The binder covers a mostly helical face of a CopG-family ribbon-helix-helix protein from an Anaerolineae bacterium, where hydrophobic patches lie among charged side chains. It also meets the target's N-terminal tail.

The target sequence is MKMAEATRQLNIRIPESLIEELERIATEEQMDRTSVARKLLIEGVHRWRLAHALRLYEQGRITKERAAEMAGVSIYEILDELRQRGTVAQYGLEELREDLTLLRQRYRSK

The starting nanobody is DVQLVESGGGLVQAGGSLRVSCAASGRTDDIKTVGWFRQAPGKEREFVAAIFLSFDLTYYADSVKGRFTISRDSAKNTVYLQMNSLKPEDTAVYYCAATHYRSFFLVRRDYGYQYWGQGTQVTVSS

Predicted starting complex, target first:
Amino acid sequence: MKMAEATRQLNIRIPESLIEELERIATEEQMDRTSVARKLLIEGVHRWRLAHALRLYEQGRITKERAAEMAGVSIYEILDELRQRGTVAQYGLEELREDLTLLRQRYRSK
Amino acid sequence: DVQLVESGGGLVQAGGSLRVSCAASGRTDDIKTVGWFRQAPGKEREFVAAIFLSFDLTYYADSVKGRFTISRDSAKNTVYLQMNSLKPEDTAVYYCAATHYRSFFLVRRDYGYQYWGQGTQVTVSS
């Protein structure tokens, strides 16, 4: 396994109300405030990358497989995201059924 | 191309502690996410904890937050699950799972993981 990536400090100023929200989240999640902030930033950057790839897919510029490659996620993450967004415009019911069948088969066969 | 072997399961009294280990071998350099799942008899397999290795970013099921800690030793290609304050409800077969994908959005879903171990039994007596 690879070592964790090196880190360095980021100095930013944020609104007091956001700090208070981070403290509430920290209490709920049983984490310290800095760990919450770090986690949310990492997730946000990766969600932006996924959203960017999906925008290209929805525009018909790339396939769903290419979108997964661009975002660095599995095809199953793309399919789950498309299901959540209700995006079926470029994707017929038969294609959706086929993709869901493959997903179920992979899940059961591990 | 990746093999996962769990160890460290056993019988422990309620309130006790146990550490289970997941040793990875094969093409381990590209593993990005390791997770723990568990399955009690007659129940669906459920998510326990996961670690995204690049950032040591961790995720926990609500039922184990504050009691369980996931960690790793990259030199040994091993991921650990430290289980404290064990309850009879924690009794299950614990499975290690891994994937070459980040799995941020499927971290809690078993279908987001490509490789699985055989499992180790954890039994918590009341």
């Amino acid at each position: 396994m690879k070592m964790a990536e090196a880190t360095r400090q980021l100095n930013i100023r944020i609104p007091e109300s956001l700090i208070e929200e981070l403290e509430r989240i920290a209490t709920e999640e049983q984490m310290d405030r800095t760990s919450v902030a770090r986690k949310l930033l990492i997730e946000g950057v990766h969600r932006w990358r996924l959203a960017h790839a999906l925008r290209l897919y929805e525009q018909g510029r790339i396939t769903k497989e290419r979108a997964a490659e661009m975002a660095g996620v599995s095809i199953y993450e793309i399919l789950d995201e498309l299901r959540q967004r209700g995006t079926v415009a470029q994707y017929g019911l038969e294609e959706l059924r086929e993709d869901l069948t493959l997903l179920r088969q992979r899940y059961r066969s591990k | 191309d990746v093999q996962l072997v769990e160890s460290g399961g056993g019988l422990v009294q309620a309130g006790g502690s146990l550490r289970v280990s997941c040793a990875a071998s094969g093409r381990t350099d590209d593993i990005k996410t390791v997770g723990w799942f568990r399955q009690a008899p007659g129940k669906e397999r459920e998510f326990v904890a996961a670690i995204f290795l690049s950032f040591d970013l961790t995720y926990y099921a609500d039922s184990v937050k504050g009691r369980f800690t996931i960690s790793r030793d990259s030199a040994k290609n091993t991921v650990y699950l430290q289980m404290n304050s064990l309850k009879p409800e924690d009794t299950a077969v614990y499975y290690c799972a891994a994937t070459h994908y980040r799995s941020f959005f499927l971290v809690r879903r078993d279908y987001g993981y490509q490789y699985w171990g055989q499992g180790t039994q954890v039994t918590v007596s009341s």

Numbering runs sequentially along each chain, without an antibody scheme. Every structure and effect here comes from computer prediction, and none is measured. Each variant is compared with the parent, the best design so far, and every change is in the binder.

## Two aromatics in CDR3

Is the Phe104Tyr, Tyr113Ala variant better, worse or tied? Far worse, by prediction. In the parent, Phe104 rests against target Ile42 and His46, while Tyr113 only grazes target Arg106. The variant has no reliable pose. A hydroxyl may fit poorly at 104, but either change could be responsible.

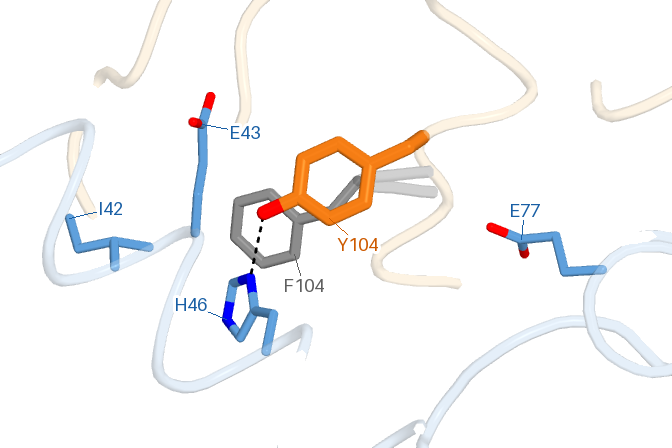
Phe104Tyr beside target Ile42, Glu43, His46 and Glu77, with the old side chain gray, the new orange and the target blue. Throughout, dashed lines are the polar contacts of just the one model drawn; the text counts only contacts that most of the models share.

## Alanine at 59

How does predicted binding shift, if at all, with Tyr59Ala? It falls steeply. This CDR2 tyrosine lies against target Lys39 and Glu43 and hydrogen-bonds to the glutamate. Alanine offers neither ring nor hydroxyl, which probably explains why no dependable pose emerges.

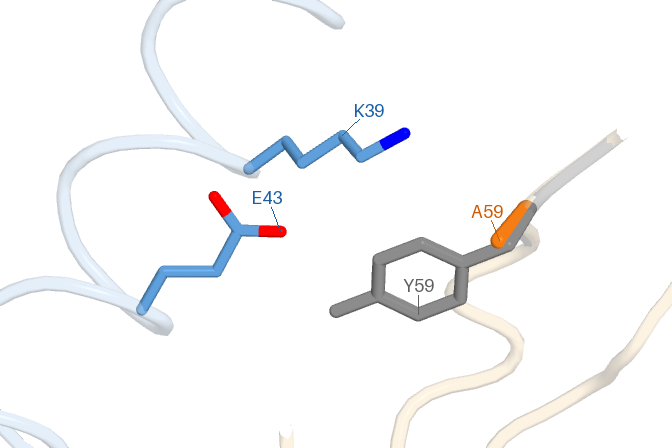
Tyr59Ala, laid onto the parent's pose, near target Lys39 and Glu43.

## A hydroxyl at 55

Does the Phe55Tyr variant hold the target as well as before? Yes, and it is predicted to hold better. This CDR2 residue keeps its backbone hydrogen bond to target Arg38 and its packing on target Ile42. Against target His46, packing gives way to a hydrogen bond, so the hydroxyl seems to suit that polar ring. Binder Asp29 also gains a bond to the target's Met1 backbone. This variant becomes the parent.

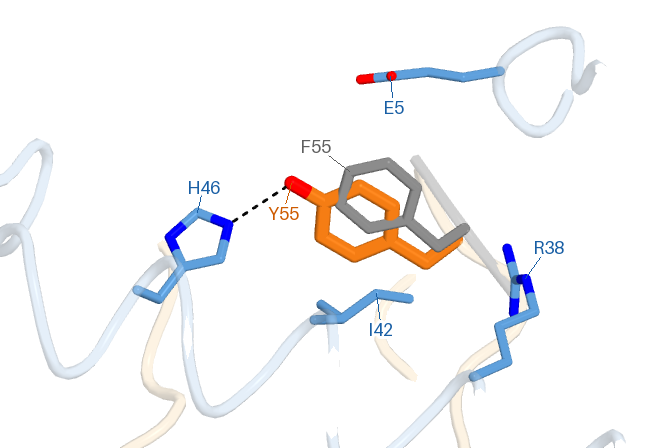
Phe55Tyr among target Glu5, Arg38, Ile42 and His46.

## Positions 55 and 111

If we introduce Tyr55Phe and Tyr111Gly, does binding go down? Yes, it is predicted to drop. Phe55 gives up the hydrogen bond to target His46. In CDR3, glycine loses Tyr111's bond to target Asp80 and its packing on target Tyr107. The reversal undoes a known gain, though this pair cannot apportion the loss.

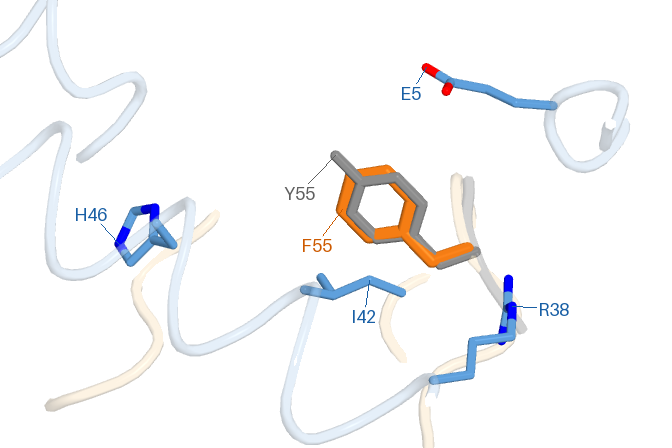
Tyr55Phe among target Glu5, Arg38, Ile42 and His46.

## Methionine in CDR1

Where does Asp29Met rank: better, worse or tied? It is a predicted tie. Aspartate hydrogen-bonds to the target's Met1 backbone and touches its Lys2, whereas methionine packs against both. The tail seems to accept either chemistry, and the parent stays.

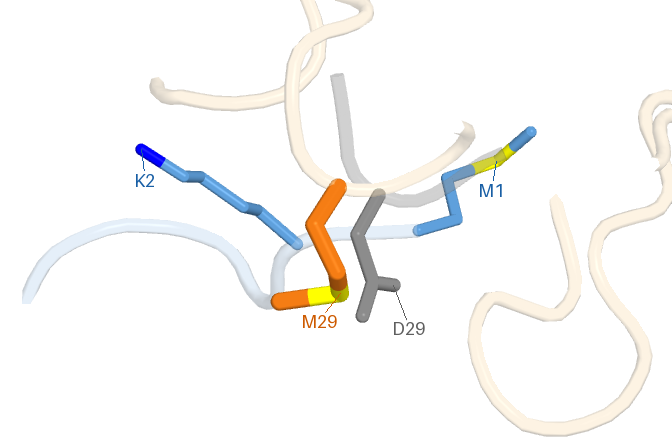
Asp29Met beside target Met1 and Lys2.

## Acids at 57 and 105

Can you say which way binding moves with Leu57Glu and Phe105Asp? Sharply downward, in the prediction. Leu57 in CDR2 sits on target Lys39 and Ile42. Phe105 in CDR3 covers target Arg47 and Leu50, its backbone bonded to target Glu77. No trustworthy pose remains. Burying charge on hydrophobic surface is probably costly, even near basic residues, though neither change is isolated.

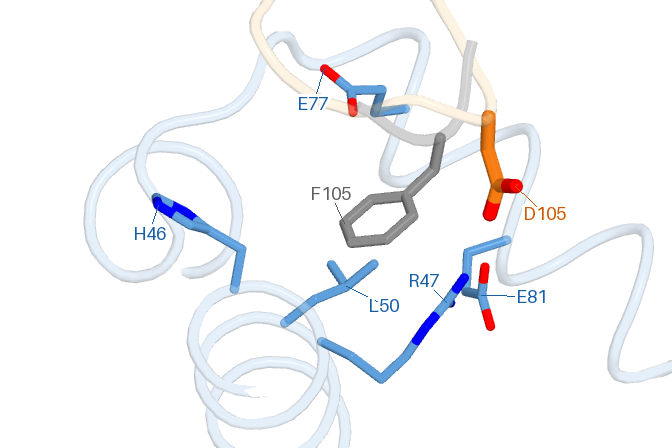
Phe105Asp, laid onto the parent's pose, near target His46, Arg47, Leu50, Glu77 and Glu81.

## Glycine at 111

Does the binder hold on as well with Tyr111Gly alone? Yes, about as well, as modelled. The tyrosine's contacts with target Asp80 and Tyr107 vanish, but binder Arg109 forms a salt bridge with that aspartate, perhaps compensating. This points to Tyr55Phe as the cause of the earlier pair's loss. The parent keeps Tyr111.

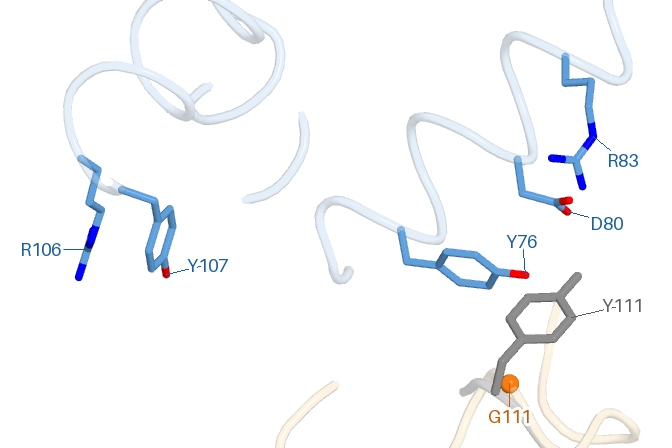
Tyr111Gly near target Tyr76, Asp80, Arg83, Arg106 and Tyr107.

## Positions 102 and 106

With Arg102Tyr and Leu106Ser in CDR3, does binding go down? No, it is predicted to rise. Arg102 lies on target His46 but close to the like charge of target Arg49. Tyrosine keeps the packing, removes that likely repulsion and makes a backbone-to-backbone hydrogen bond with target Gly72. Ser106 trades leucine's packing on target Tyr76, Glu77 and Asp80 for a hydrogen bond to Glu77, plausibly suiting this acidic patch. Either change may supply the gain, and both pass into the new parent.

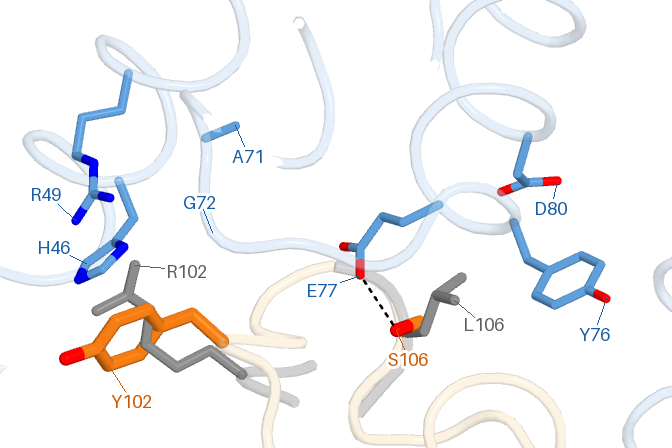
Arg102Tyr and Leu106Ser among target His46, Arg49, Gly72, Tyr76, Glu77 and Asp80.

## Positions 105 and 109

Would you call Phe105Arg with Arg109Pro better, worse or a tie? The prediction is worse. Arg105 finds a salt bridge to target Glu81 and a hydrogen bond to target Gln84, but abandons phenylalanine's seat on target His46, Arg47 and Leu50. Proline loses a faint contact with target Asp80, and Tyr111 lets go of that residue too. The new polar contacts apparently cannot repay these combined losses.

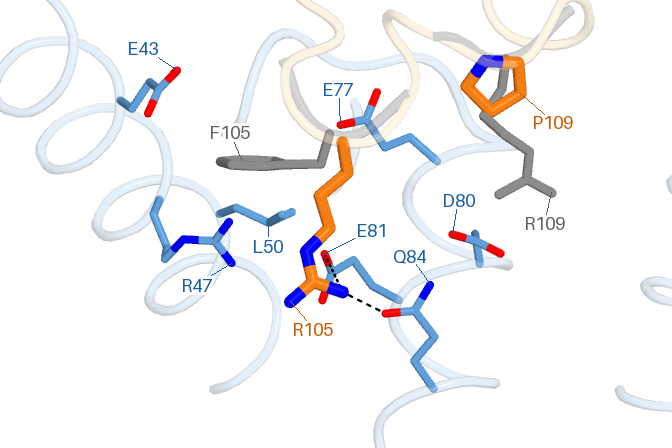
Phe105Arg and Arg109Pro near target Glu43, Arg47, Leu50, Glu77, Asp80, Glu81 and Gln84.

## Positions 29 and 52

What happens to binding with Asp29Ser and Phe52Ile? It is predicted to stay about level. Serine only brushes the target's tail, losing the bond to Met1, while binder Lys32 settles against target Lys2. Position 52 in CDR2 makes no lasting target contact either way. Asp29 again looks replaceable, and the parent stands.

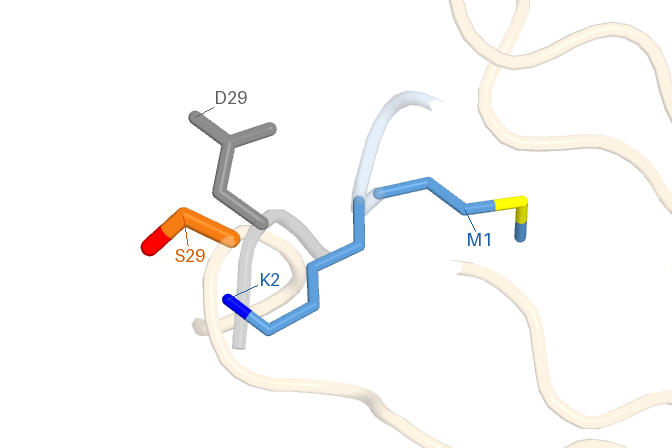
Asp29Ser beside target Met1 and Lys2.

## Positions 110 and 112

Does the Asp110Leu, Gly112Tyr variant keep its grip? No, it is predicted to hold far less well. Neither CDR3 position touches the target steadily, before or after, so their own contacts cannot explain this. Elsewhere, Phe105 loses its backbone bond to target Glu77 and Tyr111 its packing on target Asp80, suggesting an altered loop shape.

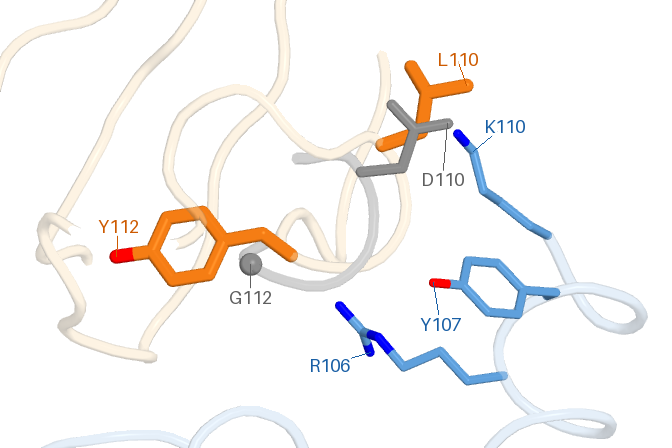
Asp110Leu and Gly112Tyr near target Arg106, Tyr107 and Lys110.

## Methionine at 112

Does Gly112Met lower binding? Yes, the computed binding drops. Methionine reaches target Glu77, which glycine does not, yet Phe105 again loses its bond to that residue and Leu57 slips off target Ile42. Both variants with bulk at 112 suffer, so the loop may need glycine's small size or backbone freedom.

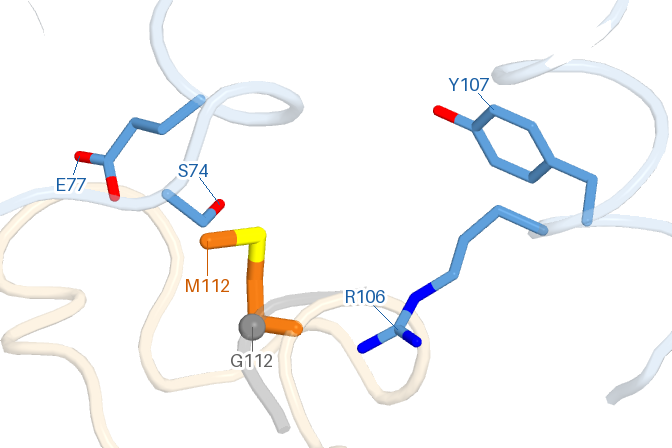
Gly112Met near target Ser74, Glu77, Arg106 and Tyr107.

## Leucine at 55

Is Tyr55Leu better, worse or even? Worse, as predicted. Leucine preserves the backbone bond to target Arg38 but loses the packing on target Ile42 and His46, along with the hydrogen bond to the histidine. The site appears to favor a ring's reach, preferably tipped with a hydroxyl.

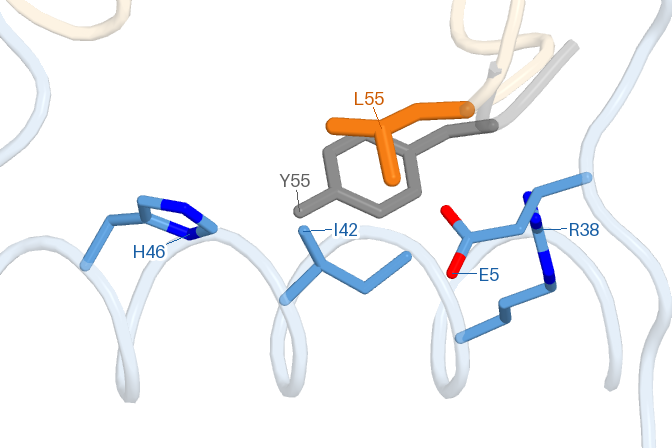
Tyr55Leu among target Glu5, Arg38, Ile42 and His46.

## Positions 102 and 103

Which way, if any, do Tyr102Glu and Ser103Leu move binding? Downward, the prediction says. Glutamate loses tyrosine's packing on target His46 and its backbone bond to target Gly72, and forms no salt bridge with target Arg49. Position 103 merely skims target Glu77 in both designs. The lost contacts suggest 102, but leucine may share the blame.

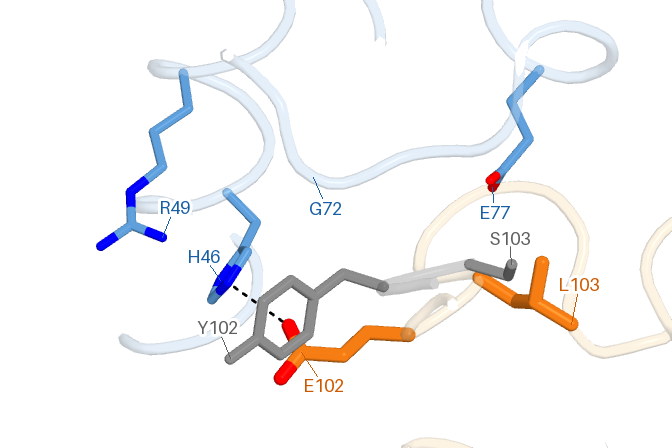
Tyr102Glu and Ser103Leu near target His46, Arg49, Gly72 and Glu77.

## Leucine at 101

Does Tyr101Leu hold on as firmly as the parent? No, its predicted hold is weaker. This CDR3 tyrosine spans Val73 and Ser74 in a target loop, while leucine touches only the serine. A broad ring probably covers this surface better than a shorter, branched chain.

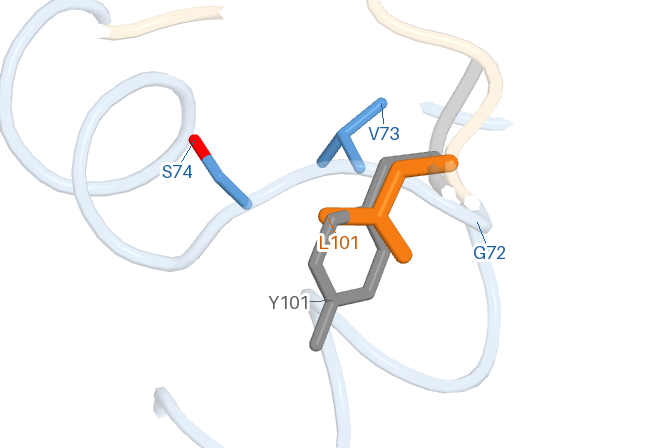
Tyr101Leu beside target Gly72, Val73 and Ser74.

## Asparagines at 104 and 109

If we make Phe104Asn and Arg109Asn, does binding fall? Yes, the predicted fall is large. Asn104 hardly reaches target Glu43 and His46 and leaves target Ile42, while Asn109 loses a marginal contact with target Asp80. Phe105's backbone bond to target Glu77 also goes. Losing the ring's hydrophobic packing is the likelier cause, though it is not tested alone.

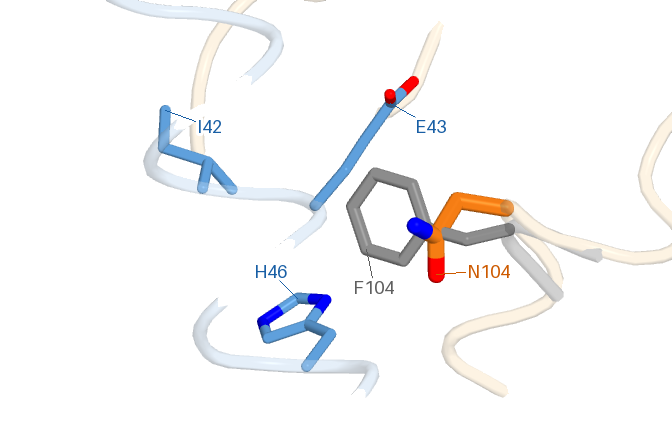
Phe104Asn beside target Ile42, Glu43 and His46.

## Positions 104 and 110

How would you rate Phe104Trp with Asp110Ser: better, worse or tied? It is modelled as worse. Tryptophan keeps the packing on target Ile42 and His46 and adds hydrogen bonds to target His46 and Glu77. However, Leu57 loses its contact with Ile42, and Tyr102 its contact with His46. The larger ring may crowd its neighbors, or Ser110, still away from the target, may disturb the loop.

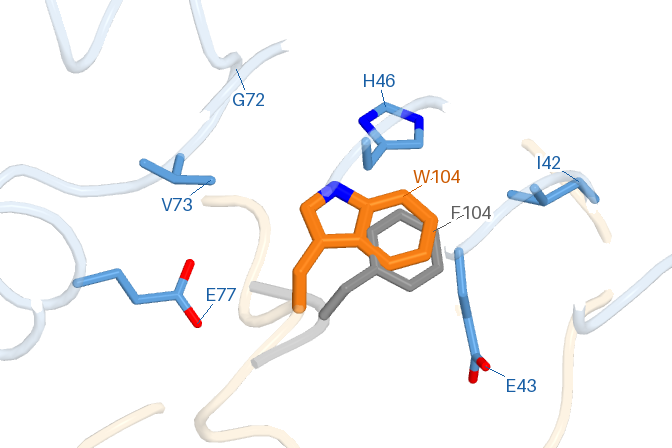
Phe104Trp among target Ile42, Glu43, His46, Gly72, Val73 and Glu77.

## Phenylalanine at 101

Does binding shift with Tyr101Phe? Not appreciably, by prediction. Phenylalanine covers target Val73 and Ser74 just as tyrosine does. Set beside the leucine result, this suggests that the ring matters and the hydroxyl is optional. The parent is retained.

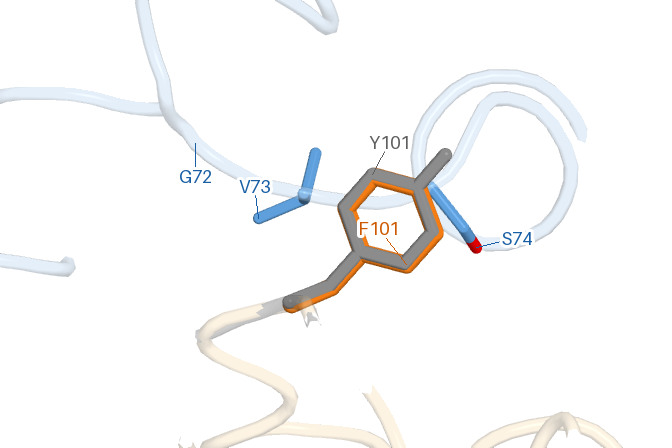
Tyr101Phe beside target Gly72, Val73 and Ser74.

## Positions 54 and 102

Does the Ser54Arg, Tyr102Leu variant hold as well as before? Yes, its predicted hold is about the same. In CDR2, Arg54 keeps serine's backbone bond and packing with target Glu5 and adds a salt bridge. Leu102 loosens tyrosine's contacts with target His46 and Gly72. A gain may cancel a loss, or both changes may be minor. Neither is carried forward.

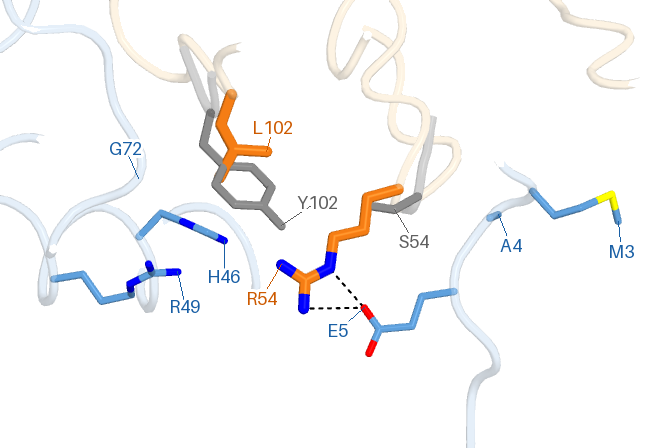
Ser54Arg and Tyr102Leu near target Met3, Ala4, Glu5, His46, Arg49 and Gly72.

## What the target asks of a binder

The best design carries Phe55Tyr, Arg102Tyr and Leu106Ser. Its modelled interface is confident, and its predicted binding is far better than the starting nanobody's.

Its sequence is DVQLVESGGGLVQAGGSLRVSCAASGRTDDIKTVGWFRQAPGKEREFVAAIFLSYDLTYYADSVKGRFTISRDSAKNTVYLQMNSLKPEDTAVYYCAATHYYSFFSVRRDYGYQYWGQGTQVTVSS

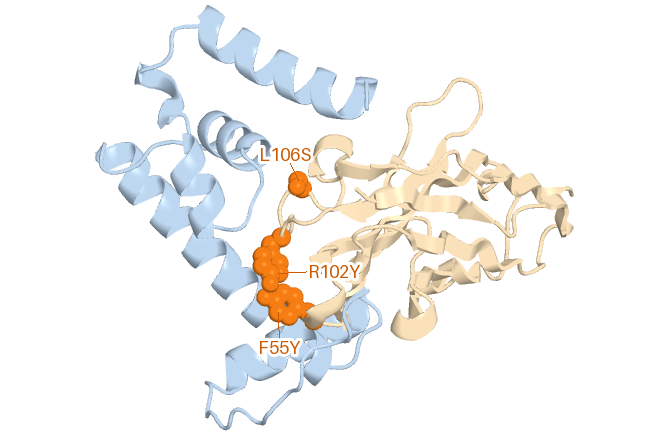
The final complex, with the target pale blue, the binder pale orange and side chains that differ from the start as orange spheres.

The predictions favor aromatic cover of the target helix running from Lys39 to Leu50. The clearest cases are binder Tyr55, bonding to target His46, and Tyr59, bonding to target Glu43. Paired changes also support hydrophobic Leu57, Phe104 and Phe105 along this helix. Position 101 needs a ring over target Val73 and Ser74, with or without a hydroxyl. Tyr102 near target Arg49 and Ser106 beside target Glu77 are favored as a pair, while positions 29 and 111 tolerate substitution.

The predictions argue against shrinking the rings at 55, 59 and 101, placing charged or small polar groups on the hydrophobic patches, and adding bulk at Gly112. A new contact seems to be of little use when it costs the packing around it.